# A nanobody against a ricin B lectin domain

The target is a ricin B lectin domain-containing protein from *Rhizoctonia solani*.

Target sequence: MSTPIPAGKYNIKNLASGSTLDLALANPTEGTLVQGWHANGSEGQKWILKYDTGSTNFITLQNSATMTYVSFTGVGDCVAVIGSQVSRLLQPTKIDTNTYILAAASQPNYVLDILDGKPEDGRPVLLKTGKGVTSQKWVFTSV

Starting nanobody, numbered sequentially along the chain: QVQLQESGGGLVQAGGSLRLSCAASGNPVSLLLMGWYRQAPGKEREFVAAILTNGQTFYADSVKGRFTISRDNAKNTVYLQMNSLKPEDTAVYYCASLTGGYWGQGTQVTVSS

Every structure and effect described here comes from computational prediction rather than measurement.

## Contacts from the three CDR loops

If L33F and G100R are made together, the binder is predicted to bind worse than the template, the best design so far. In CDR1, binder L33 only grazes target A80, whereas phenylalanine packs against A80 and P124. Binder L52 also gains a contact with the target's own L33. In CDR3, G100 skims target T73 and V79, and arginine skims only T73. The added packing does not explain the decline, which cannot be assigned to either mutation alone.

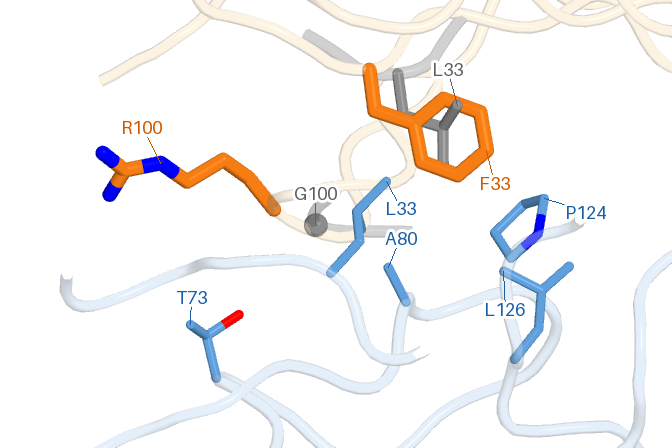
L33F and G100R near target T73, A80 and P124, with old side chains gray, new ones orange and target residues blue. In every panel, a dashed line is a polar contact in that particular model; only those that persist from model to model count as bonds in the text.

In the F58E mutant, the predicted hold on the target is far weaker. F58, in CDR2, lies against target L115, E120, G122, R123 and P124, and with glutamate there the complex cannot be modelled reliably. The mutation probably removes a broad nonpolar face while bringing a negative charge close to E120.

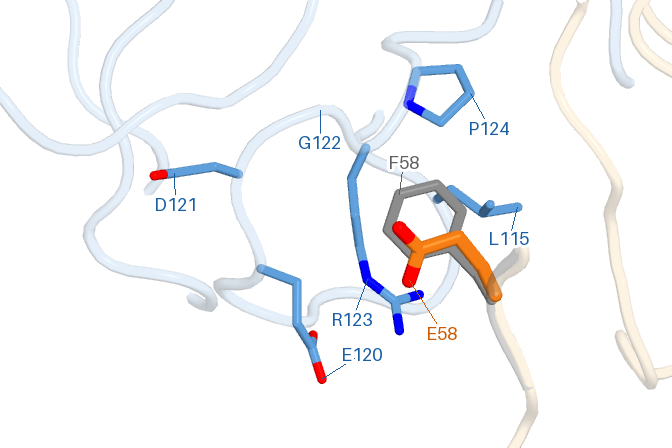
F58E, laid onto the template's pose, beside target L115 and E120 to P124.

G101Y is a probable impairment to predicted binding. This CDR3 glycine just brushes target D77 and V79, while tyrosine packs on both and on G76. Binder K64 also moves away from the like charge of target R123. Both changes look favorable, so the cost may lie in the loop itself, where glycine allows backbone shapes that other residues resist.

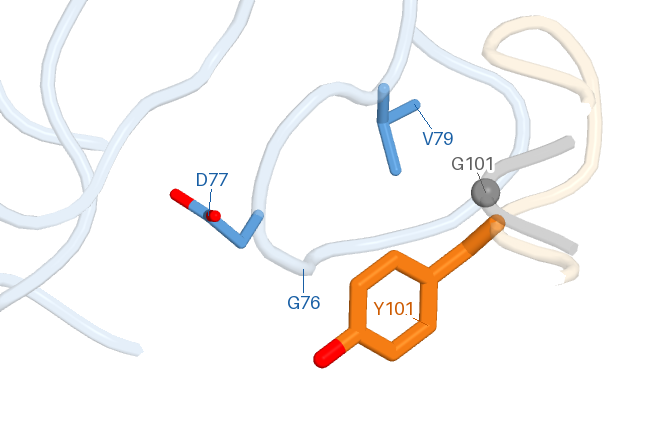
G101Y beside target G76, D77 and V79.

## Position 52 and target P124

L52W is predicted to make a far poorer binder than the template. The CDR2 leucine rests on target P124, but the tryptophan mutant has no trustworthy docked arrangement. The large, rigid indole probably does not fit the available space.

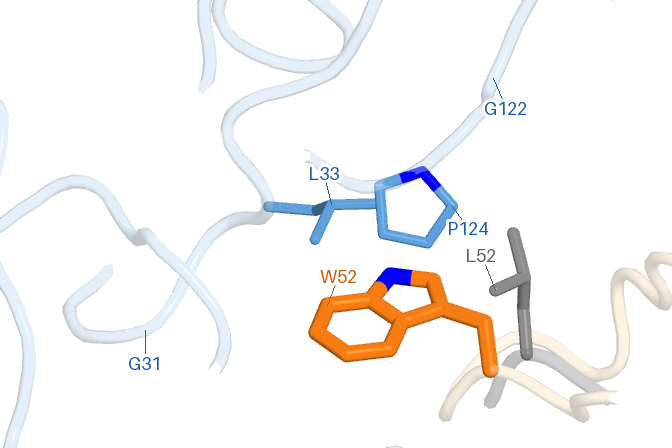
L52W near target G31, L33, G122 and P124.

L52V seems to help predicted binding, and this mutant becomes the template. Valine packs on target P124 just as leucine does, so no new partner accounts for the gain. Taken with the tryptophan result, it suggests a tight site where a compact hydrophobic side chain meets the proline ring more comfortably.

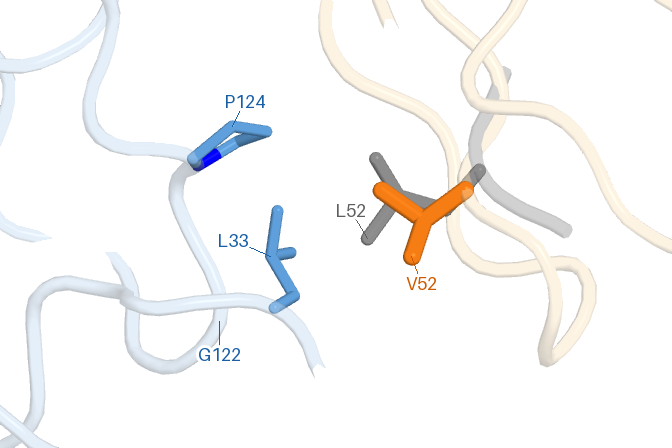
L52V near target L33, G122 and P124.

## The CDR3 glycines and the ring at position 58

With V52 in place, G101Y is expected to leave the binder inferior to the template. Tyrosine turns a glancing contact with target V79 into packing on G76 and V79, and binder K64 again leaves target R123. The same result on two templates supports a preference for glycine over a bulky ring here.

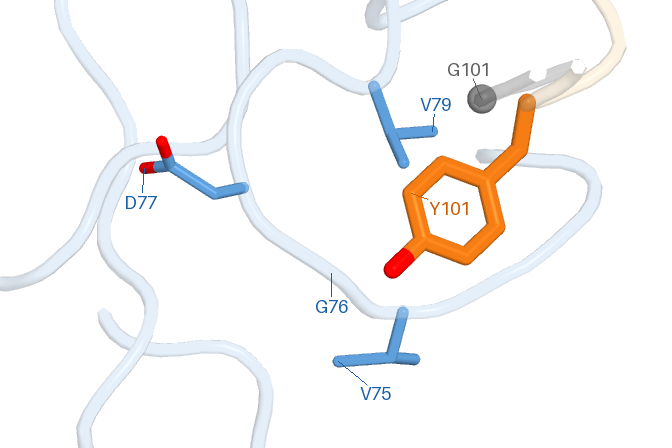
G101Y beside target V75, G76, D77 and V79.

If F58Y and G100W are combined, the binder is predicted to bind far worse. Y58 still packs on target G122, R123 and P124 and adds hydrogen bonds to the backbone of D121, G122 and R123, but it loses L115. W100 packs on target T73, which glycine hardly reaches. Lost nonpolar contact, the cost of stripping water from a hydroxyl, or bulk in CDR3 could each be responsible, and the pair does not separate them.

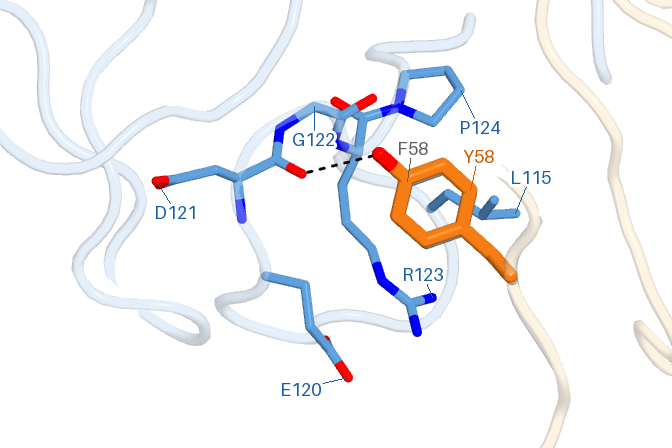
F58Y, one of the two mutations, beside target L115 and E120 to P124.

In the F58I mutant, the computed hold on the target is far weaker. The phenylalanine's packing on target L115, G122, R123 and P124 gives way to an uncertain binding mode. Isoleucine is also hydrophobic, so the site appears to need the ring's flat shape and reach as well.

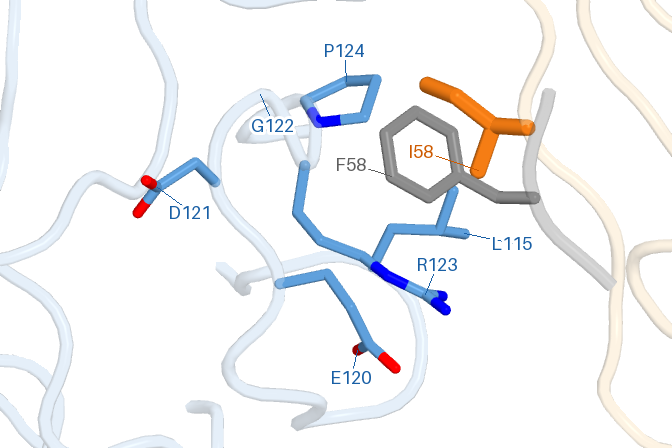
F58I beside target L115 and E120 to P124.

G100N is a probable improvement in predicted binding, and it joins V52 in the template. Asparagine, like glycine, makes only marginal contact with target T73, so the contacts leave the gain unexplained. A small polar side chain may suit this edge of the interface, and asparagine tolerates many of the backbone turns that glycine adopts.

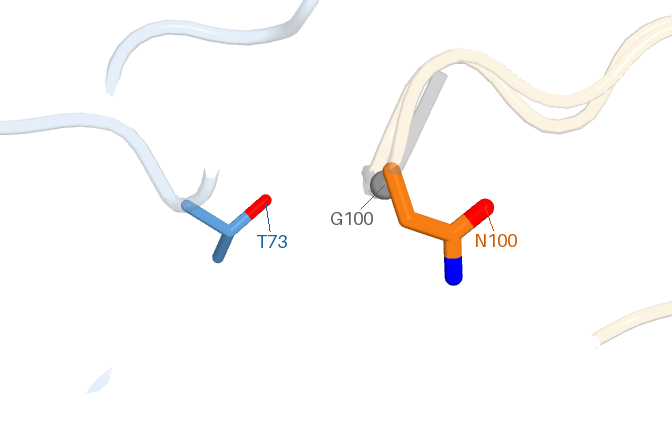
G100N near target T73.

## Polar edges and nonpolar packing

Q56K yields a binder predicted to be on par with the template, which keeps Q56. Both side chains hydrogen-bond from CDR2 to the backbone of target D121, a role that an amide or an amine can fill. Nearby, binder F58 gains packing on target E120, while V52 loses target L33 and K64 loses its salt bridge to E120, with no evident net effect.

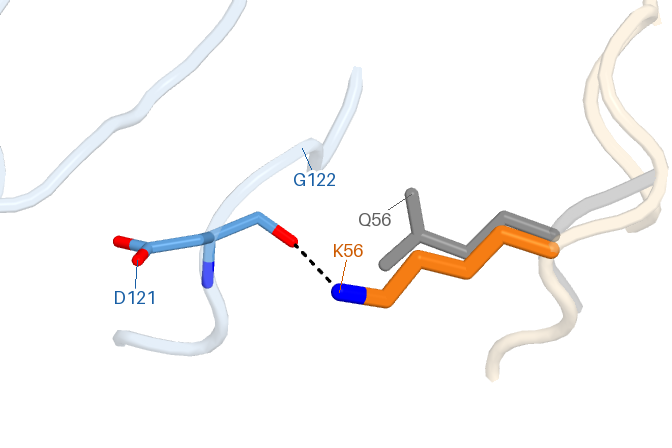
Q56K beside target D121 and G122.

N100L seems to hurt predicted binding. Leucine grazes target T73 just as asparagine does, so the contacts again give no reason. It is similar in size but nonpolar, and it may simply find too little surface to bury.

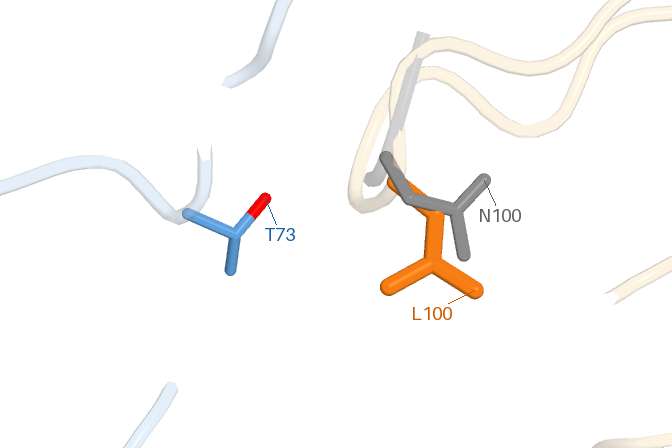
N100L near target T73.

F58T is expected to make the binder far inferior to the template. No dependable pose emerges once the ring is removed from target L115, G122, R123 and P124. Threonine is short and partly polar, and presumably cannot span this patch.

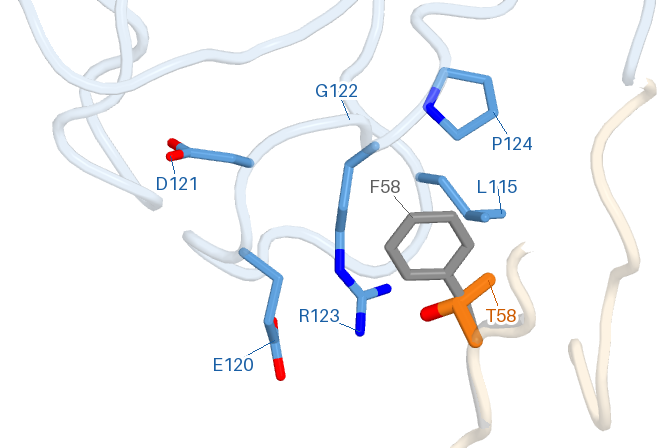
F58T, laid onto the template's pose, beside target L115 and E120 to P124.

If L98V is made, the binder is predicted to bind worse. L98, in CDR3, packs on target C78 and L126, and its backbone hydrogen-bonds to that of A80. Valine keeps that bond and L126, but trades C78 for V79 and A80. Elsewhere, binder F58 gains target E120 and V52 loses target L33. Leucine's longer reach toward C78 is a plausible source of its advantage.

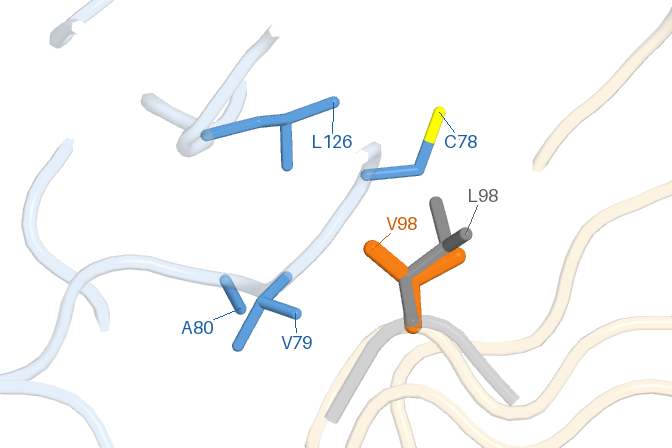
L98V against target C78, V79, A80 and L126.

## CDR1 and its neighboring loops

In the mutant carrying L33Y and G101L, the predicted hold on the target is far weaker. In the template, binder L33 packs on target P124 and G101 lightly touches V79, but the mutant cannot be placed with confidence. Crowding or lost loop flexibility may be involved, though neither mutation is tested alone.

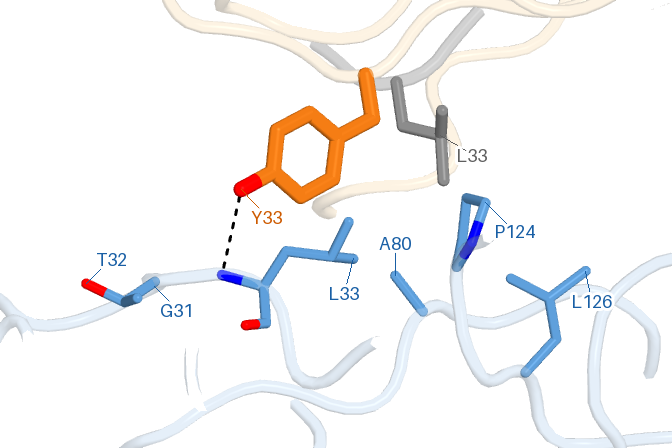
L33Y, one of the two mutations, near target G31, T32, L33, A80, P124 and L126.

F58I, now on the template containing N100, is a probable large impairment to predicted binding. This time a pose is obtained, in which isoleucine keeps target L115, R123 and P124 but loses G122. Binder F47 also loses target D116, V52 loses P124, and K64 loses its salt bridge to E120. The ring therefore seems to help seat its neighbors too.

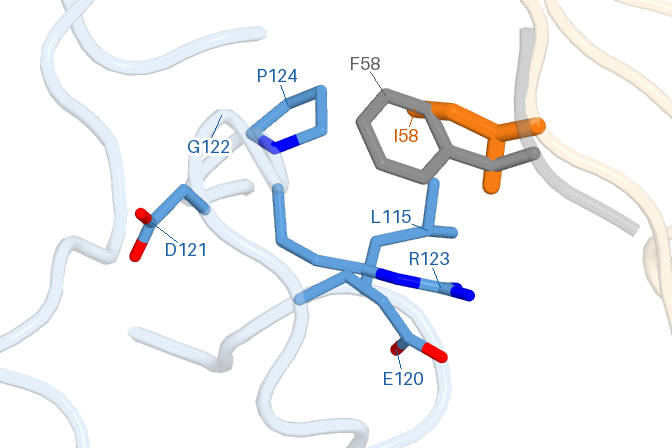
F58I beside target L115 and E120 to P124.

L31R with T57K is predicted to give a better binder than the template, and both are carried forward. Neither position, in CDR1 and CDR2 respectively, touches the target consistently before or after, and binder V52 loses its contact with target L33. The contacts thus do not explain the gain. Added positive charge might complement the target's acidic loop, or the binder's loops might settle differently, but neither mutation can be credited alone.

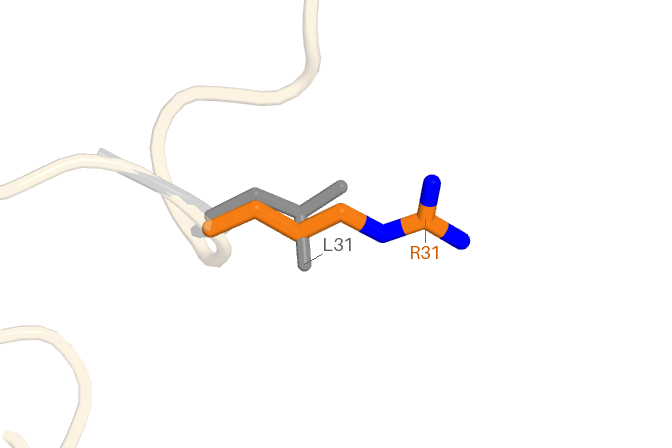
L31R, one of the two mutations, with no target residue close enough to be drawn.

## What the target asks of a binder

The best design carries L31R, L52V, T57K and G100N. It is predicted to bind far better than the starting nanobody, and its interface is modelled with confidence.

Final sequence: QVQLQESGGGLVQAGGSLRLSCAASGNPVSRLLMGWYRQAPGKEREFVAAIVTNGQKFYADSVKGRFTISRDNAKNTVYLQMNSLKPEDTAVYYCASLTNGYWGQGTQVTVSS

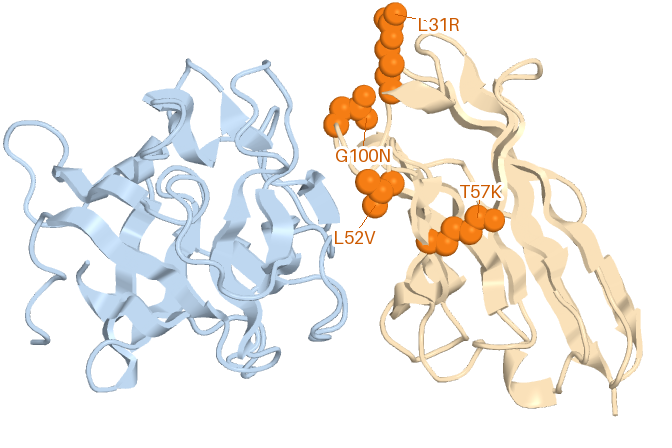
The final complex, with the target pale blue, the binder pale orange and the side chains that differ from the start as orange spheres.

The predictions favor a binder that covers two patches. On the first, around target L115 and P124, they favor phenylalanine at binder position 58 and a compact valine at 52, with binder L33 also resting on P124. On the second, they favor leucine at 98, packed on target C78 and L126 and paired with the backbone of A80. Position 56 accepts either glutamine or lysine as a donor to the backbone of target D121. In CDR3, asparagine is preferred at 100 and glycine at 101, while R31 and K57 are favored as a pair away from the contact surface.

The framework also contributes in the final model, although these positions are untested. Binder Y37 and W103 pack on target C78, and F47 on L115 and D116. Binder E44, R45 and D61 form salt bridges with target K131, D77 and K118, respectively.

The predictions argue against removing the ring at 58, placing tryptophan at 52, shortening L98 to valine, or introducing leucine at 100 or tyrosine at 101. Aromatics at 33, tyrosine at 58, and arginine or tryptophan at 100 are suspect only as members of unfavorable pairs. Against this target, extra contacts alone are a poor guide to predicted binding.